# Designing a minibinder against a Succinimonas nuclease-domain protein

The target is a PD-(D/E)XK nuclease domain-containing protein from Succinimonas, and the sequence here may be just one domain of it.

Target sequence: PVPEKSPEDAEAAREFEEFVKSSIMPGAKDLNTLRGRADLVAINTNPRGPSYIFEFKYKRNAKSRDTTIMRVTKTLYERAVKQLNFYVTDDRLSKVPDLRRYVIMYVYGRFIIKEVLS

Starting binder, 65 residues: MSKIAFLTVYKGDKEIFSAEIEVTNKDGNKEYRIKLSEKAKENKSDEYPLFLKLAIALASIFGFR

Backbone model:
Amino acid sequence: PVPEKSPEDAEAAREFEEFVKSSIMPGAKDLNTLRGRADLVAINTNPRGPSYIFEFKYKRNAKSRDTTIMRVTKTLYERAVKQLNFYVTDDRLSKVPDLRRYVIMYVYGRFIIKEVLS
Amino acid sequence: MSKIAFLTVYKGDKEIFSAEIEVTNKDGNKEYRIKLSEKAKENKSDEYPLFLKLAIALASIFGFR
């Protein structure tokens, strides 16, 4: 499964990536896996330090009658977890000793960030 | 002239960070005012600096879209 991304989401992901590279983790980069593109992978140059993979999901508009933030967030999270589980099987990531996995969701004006524990 | 963003971080089902970020755009300059939850103040996670930076970055990038 390849992640769906609107043009607005893609531009926001690029801006976020630049911020991470410049301000948070040198060496952060966009990683094309054999089976798709992870949104942001930041591999620590210090092998004892944490590394990160982020998957970004965006829900701008829901005018249907089943629009609760809880239901939308659950759906986005489950989709993102499947994508992250798929990406981390890549040989370039499977050898990273402390790879922490996060889903970043922007849902109806709120950011909800969840660490994927397994 | 100003916008408020909310950010919450979970580890599993446990909320470990929460922030309210006010972003004010004044003549092309952005100013940030960040209000942290009591849970954020109680956490001693090594990722606290990361969460704070994420809150600022995400609010700045998405707060005006």
């Amino acid at each position: 499964p390849v992640p769906e991304k609107s043009p607005e989401d893609a531009e926001a992901a690029r801006e976020f990536e630049e911020f991470v590279k410049s301000s948070i983790m040198p060496g952060a980069k966009d990683l094309n896996t054999l089976r798709g593109r992870a949104d942001l992978v930041a591999i620590n140059t210090n092998p004892r330090g944490p590394s990160y993979i982020f998957e970004f999901k965006y829900k701008r508009n829901a005018k249907s009658r089943d629009t609760t933030i809880m239901r939308v967030t659950k759906t986005l999270y489950e989709r993102a977890v499947k994508q992250l589980n798929f990406y981390v099987t890549d040989d370039r990531l499977s050898k990273v000793p402390d790879l922490r996995r996060y889903v970043i969701m922007y849902v109806y004006g709120r950011f909800i960030i969840k660490e994927v524990l397994s | 002239m100003s916008k408020i963003a909310f950010l919450t971080v979970y580890k599993g089902d446990k909320e470990i960070f929460s922030a309210e970020i006010e972003v004010t755009n004044k003549d092309g300059n952005k100013e940030y005012r960040i209000k942290l939850s009591e849970k954020a103040k109680e956490n001693k996670s090594d990722e606290y600096p990361l969460f704070l930076k994420l809150a600022i970055a995400l609010a700045s990038i998405f707060g005006f879209r």

The target's site combines a helical surface, including A12, F16, F19 and I24, with strands bearing Y52, F54, F56, R100, Y102, I104, Y106 and the stretch from R110 to E115. The binder pairs its first strand with that stretch and lays its second helix across the site.

All structures and outcomes here are computed predictions, not measurements. Each mutant is made from the best design so far, called the template, and compared with it. Mutations are always in the binder.

## L54K

What happens when lysine replaces a leucine in the middle of the binder's helix?

Prediction: L54K ranks far worse. L54 rests against the target's F16, whereas the mutant cannot be placed with confidence. A charge is probably costly in this nonpolar setting.

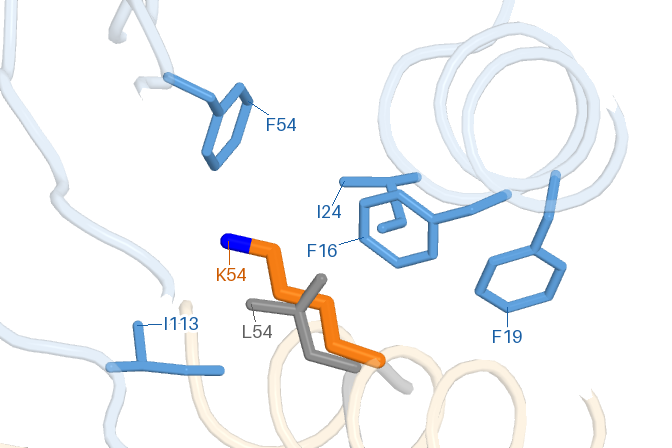
L54K near the target's F16, F19 and I24, with the old side chain gray, the new one orange and target residues blue. Each close-up shows one of several predicted models, with close polar atoms joined by dashes; the discussion ignores those that don't recur across predictions.

## F6L/F62I

How does the binder fare with aliphatic side chains replacing phenylalanines in its strand and helix?

Prediction: Predicted affinity is lower. L6 keeps F6's packing on the target's R110 and backbone hydrogen bond to F111. I62 still meets the target's Y106 and F111 but loses A12 and F56. That shorter reach is the likelier cause, though the mutations are not separated.

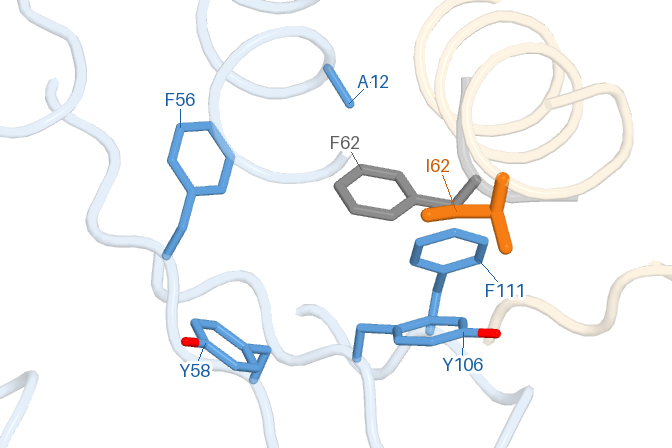
F62I with the target's A12, F56, Y106 and F111.

## E47Y/F62Y

What does a tyrosine toward each end of the helix do?

Prediction: The mutant ranks far worse. E47 forms a salt bridge with the target's R100 and hydrogen bonds with Y52 and Y102, while F62 sits among mostly aromatic target residues. No reliable pose emerges, and either the missing charge or a poorly accommodated hydroxyl could be responsible.

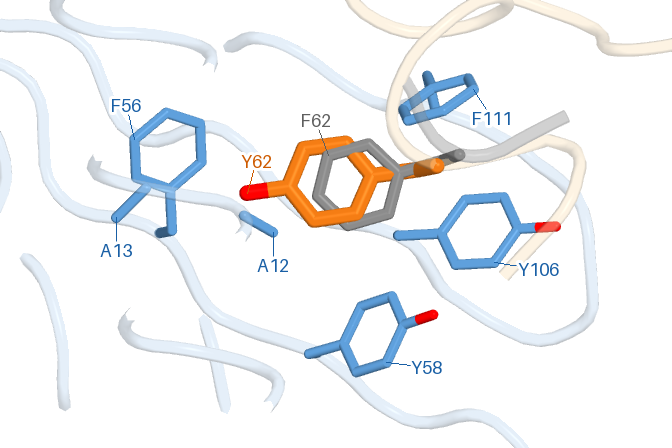
F62Y among the target's A12, F56, Y106 and F111.

## V9S/A57N

How do small polar residues serve at strand position 9 and helix position 57?

Prediction: The modelled interaction gets much weaker. In the template, V9 lies against the target's I113 and A57 against F19. The mutant's placement is uncertain, plausibly because serine and asparagine give up water without finding polar partners.

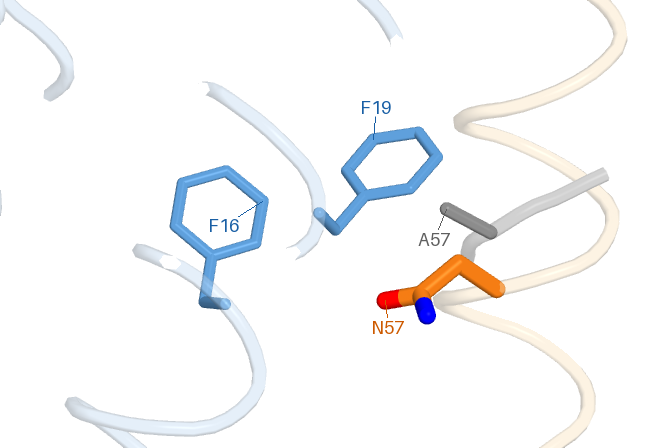
A57N beside the target's F16 and F19.

## E47L/F51Y

What follows from a leucine and a tyrosine one turn apart, early in the helix?

Prediction: Predicted affinity is far lower, with no dependable pose. Leucine cannot reproduce E47's polar bonds to the target's Y52, R100 and Y102. Tyrosine also adds a hydroxyl where F51 meets the target's Y102, so either mutation may contribute.

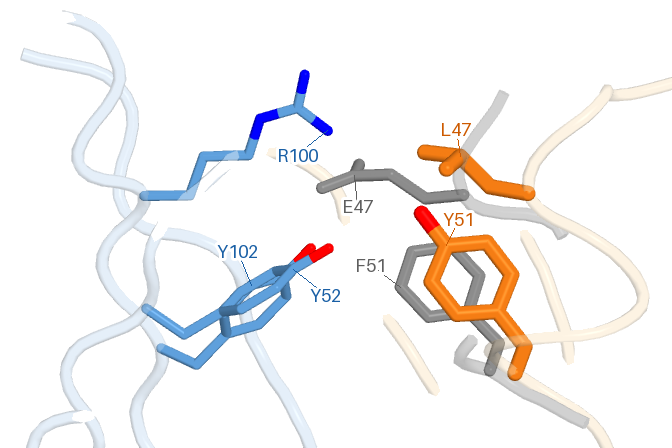
E47L/F51Y with the target's Y52, R100 and Y102.

## K11H/K53I

What is the effect of replacing a lysine in the strand and another in the helix?

Prediction: This mutant ranks worse. Where K11 leans on the target's E115, H11 hydrogen-bonds to it and touches L117. I53 retains contact with the target's F19 and I24 but loses K53's hydrogen bond to the S23 backbone. That loss, or the reduced positive charge, may outweigh the gains.

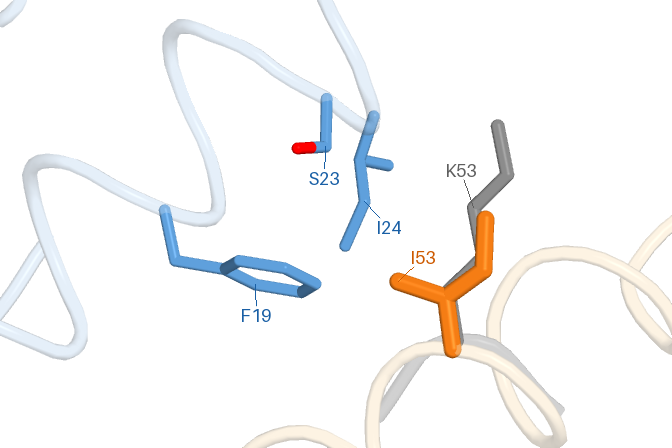
K53I near the target's F19, S23 and I24.

## F6W/T8S

How does the strand respond to a larger ring at 6 and a smaller side chain at 8?

Prediction: The modelled interaction weakens. Backbone bonds to the target's F111 and I113 survive, but W6 lacks F6's packing on R110. The binder's K53 also loses the target's F19 and S23. Tryptophan may fit poorly, or serine may support the strand less well than β-branched threonine.

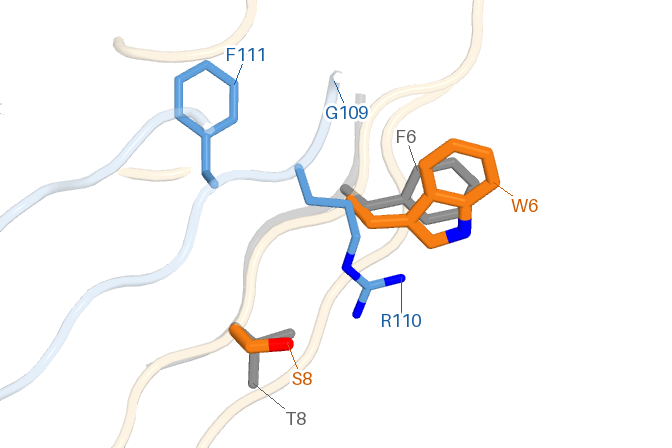
F6W/T8S alongside the target's G109, R110 and F111.

## L54E/L58A

What if neighboring helix leucines become glutamate and alanine?

Prediction: The design ranks far worse and has no trustworthy pose. Both leucines contact the target's F16, and L58 also reaches I104 and F111. As with L54K, a charge at 54 probably suits this surface badly, and alanine may leave a gap.

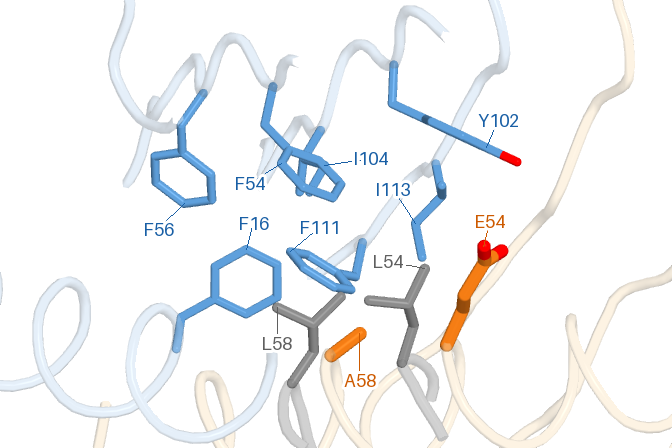
L54E/L58A facing the target's F16, F54, I104 and F111.

## Y10N/E47L

How does asparagine in the strand combine with leucine early in the helix?

Prediction: Predicted affinity falls sharply, and the pose is unresolved. Y10 covers the target's I112 and K114, which the small asparagine is unlikely to manage. E47's salt bridge to the target's R100 is also impossible for leucine. Every E47 replacement so far ranks far worse, but always alongside another mutation.

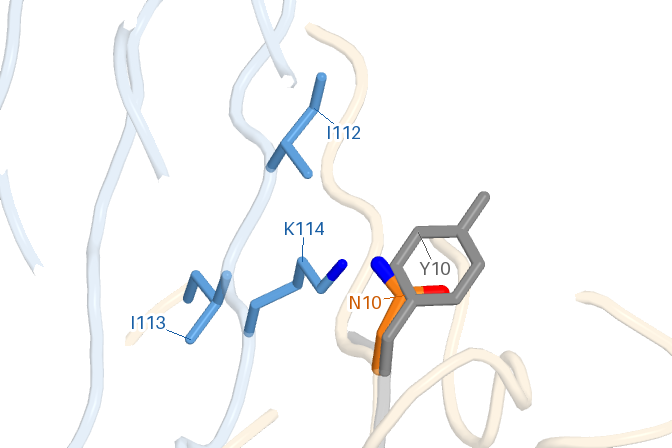
Y10N by the target's I112, I113 and K114.

## D46E/L58D

What comes of lengthening an acidic loop residue and putting aspartate in the helix?

Prediction: The mutant ranks worse. E46 loses D46's salt bridge to the target's R100. D58 hydrogen-bonds to the target's Y106 and stays against F111, but gives up F16 and I104. Elsewhere, the binder's G12 and D13 gain bonds to the target's E115 and K114, while K53 loses I24 and F62 loses F56. The polar gains apparently cannot repay the lost packing.

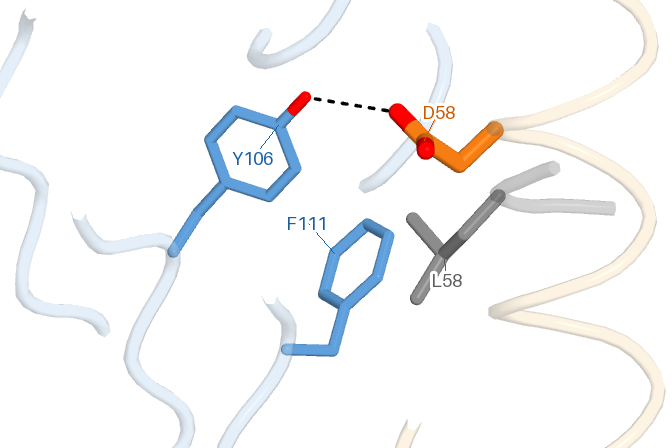
L58D with the target's Y106 and F111, the old binder laid onto the new pose.

## F6P/V9I

How do proline and isoleucine fare in the strand?

Prediction: The modelled interaction gets stronger, and this mutant becomes the template. P6 preserves packing on the target's R110 and the backbone bond to F111, which proline can accept through its carbonyl. I9 stays on the target's I113. The binder's A5 gains contact with F111, while D46 loses its salt bridge to the target's R100. A stiffer backbone or fuller packing could explain the gain.

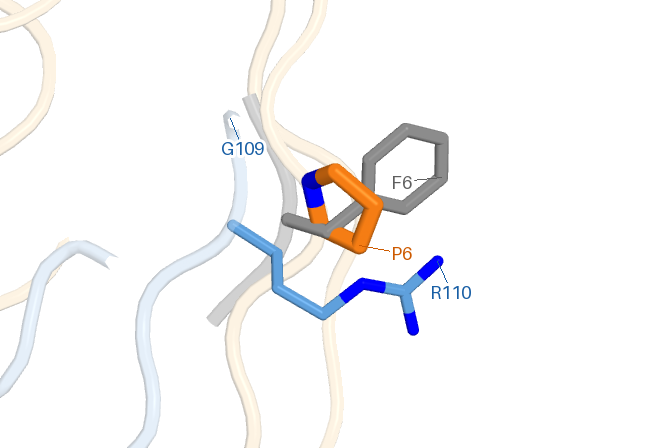
F6P next to the target's G109 and R110.

## L7I/F62M

What results from isoleucine in the strand and methionine late in the helix?

Prediction: Predicted affinity is lower. I7 keeps the target's F111 but loses I113. M62, like I62 earlier, holds the target's Y106 and F111 while losing A12 and F56. The repeated pattern suggests that phenylalanine fills this pocket better, though neither replacement is isolated.

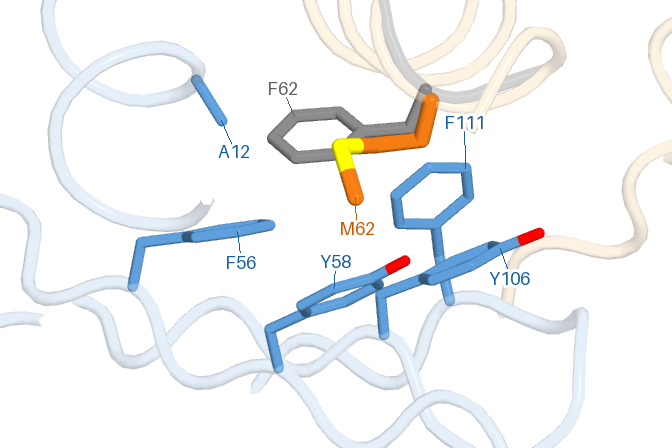
F62M amid the target's A12, F56, Y106 and F111.

## K53W

What does tryptophan do at helix position 53?

Prediction: The mutant ranks about the same, so K53 stays. Lysine touches the target's F19 and bonds to the S23 backbone. Tryptophan spreads over the target's F16, F19, V20, M25 and P26 and hydrogen-bonds to S23, while the binder's S60 also reaches F19. The contacts do not explain why this broader footprint brings no gain.

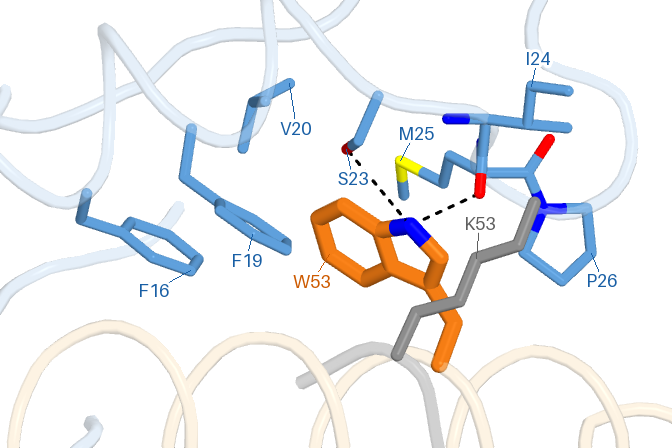
K53W with the target's F16, F19, V20, S23, M25 and P26.

## A5V

What is the effect of enlarging an alanine early in the strand to valine?

Prediction: Predicted affinity is higher, and A5V is carried forward. Both residues contact the target's F111, but valine offers more nonpolar surface and favors strand geometry, either of which may help. The binder's R65 also gains a backbone hydrogen bond to the target's R60.

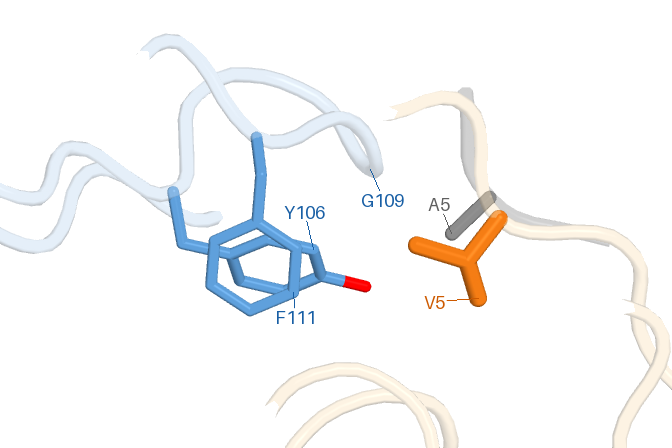
A5V near the target's Y106, G109 and F111.

## L7V/F51H

How does the design respond to valine in the strand and histidine in the helix?

Prediction: It ranks better and becomes the template. V7 keeps the target's F111 but loses I113, H51 only grazes Y102, and the binder's E47 loses its bond to Y52. Meanwhile, the binder's K11 and G12 engage the target's E115, and L58 reaches F56. The binder may settle more favorably overall, since local contacts do not explain the gain. I7 also loses I113, so that loss alone does not appear decisive.

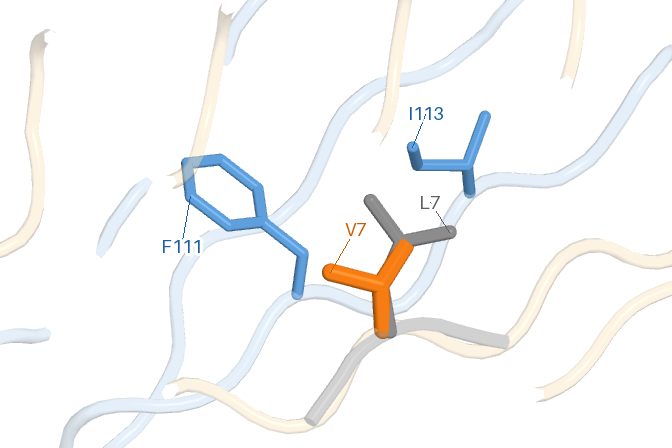
L7V beside the target's F111 and I113.

## Y10K/K11E

What happens with a lysine and a glutamate side by side at the strand's end?

Prediction: The modelled interaction gets much weaker. K10 keeps the backbone bonds to the target's I113 and E115 and touches K114, but loses I112. E11 retains the target's L117 while bringing a negative charge near E115. The binder's E47 loses its bond to Y102, and new contacts from G12 to K114 and L58 to I113 do not compensate. Repulsion and lost ring packing may both matter.

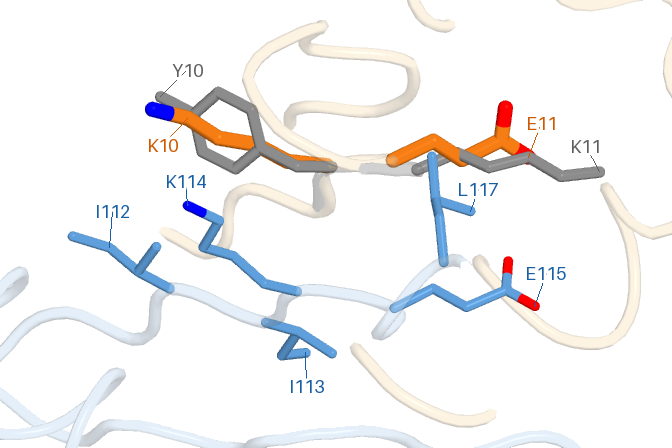
Y10K/K11E opposite the target's I112, K114, E115 and L117.

## Y10F/L52A

What follows from removing the hydroxyl at strand position 10 and shortening helix position 52?

Prediction: Predicted affinity is essentially unchanged, and the template stays. F10 preserves Y10's packing on the target's I112 and K114 and its backbone bonds, suggesting that the hydroxyl is dispensable. Neither L52 nor A52 steadily contacts the target. Hydrogen bonds from the binder's E47 to Y102 and the F62 backbone to Y106 disappear without evident cost.

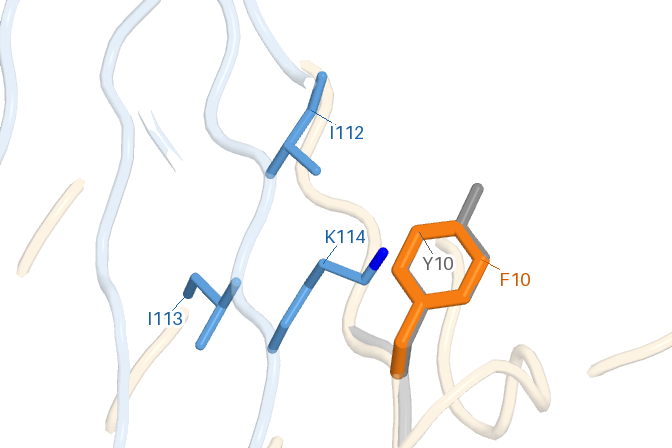
Y10F against the target's I112, I113 and K114.

## The overall best design

The best design carries A5V/F6P/L7V/V9I/F51H. It ranks far better than the start, and its interface is predicted with confidence.

Final sequence: MSKIVPVTIYKGDKEIFSAEIEVTNKDGNKEYRIKLSEKAKENKSDEYPLHLKLAIALASIFGFR

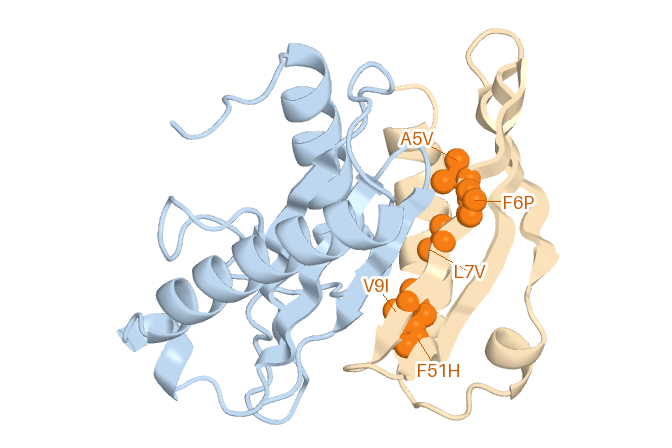
The whole final complex, with the target pale blue, the binder pale orange and side chains that differ from the start as orange spheres.

## What the target wants from a binder

The predictions favor a binder strand whose backbone pairs with the target's F111, I113 and E115 through positions 6, 8, 10 and 12. Along it, they favor β-branched nonpolar residues at 5, 7 and 9, facing the target's F111 and I113, with proline at 6 and an aromatic ring at 10 over I112 and K114. Of the strand's mutations, only A5V is supported on its own.

On the binder's helix, they favor nonpolar L50, L54, A57, L58 and I61 across the target's surface around F16, F19 and I24. Phenylalanine at 62 reaches A12, F56, Y106 and F111 together. At the margins, the best design pairs its E47, D13 and R65 with the target's R100, K114 and E15, respectively. Position 53 accepts lysine or tryptophan, and 51 need not pack closely.

The clearest thing to avoid is a charge at binder position 54. With less certainty, because the mutations come in pairs, the predictions also disfavor polar residues at 9, 57 and 58, replacing E47 or F62, losing the ring at 10, and placing an acid at 11 beside the target's E115.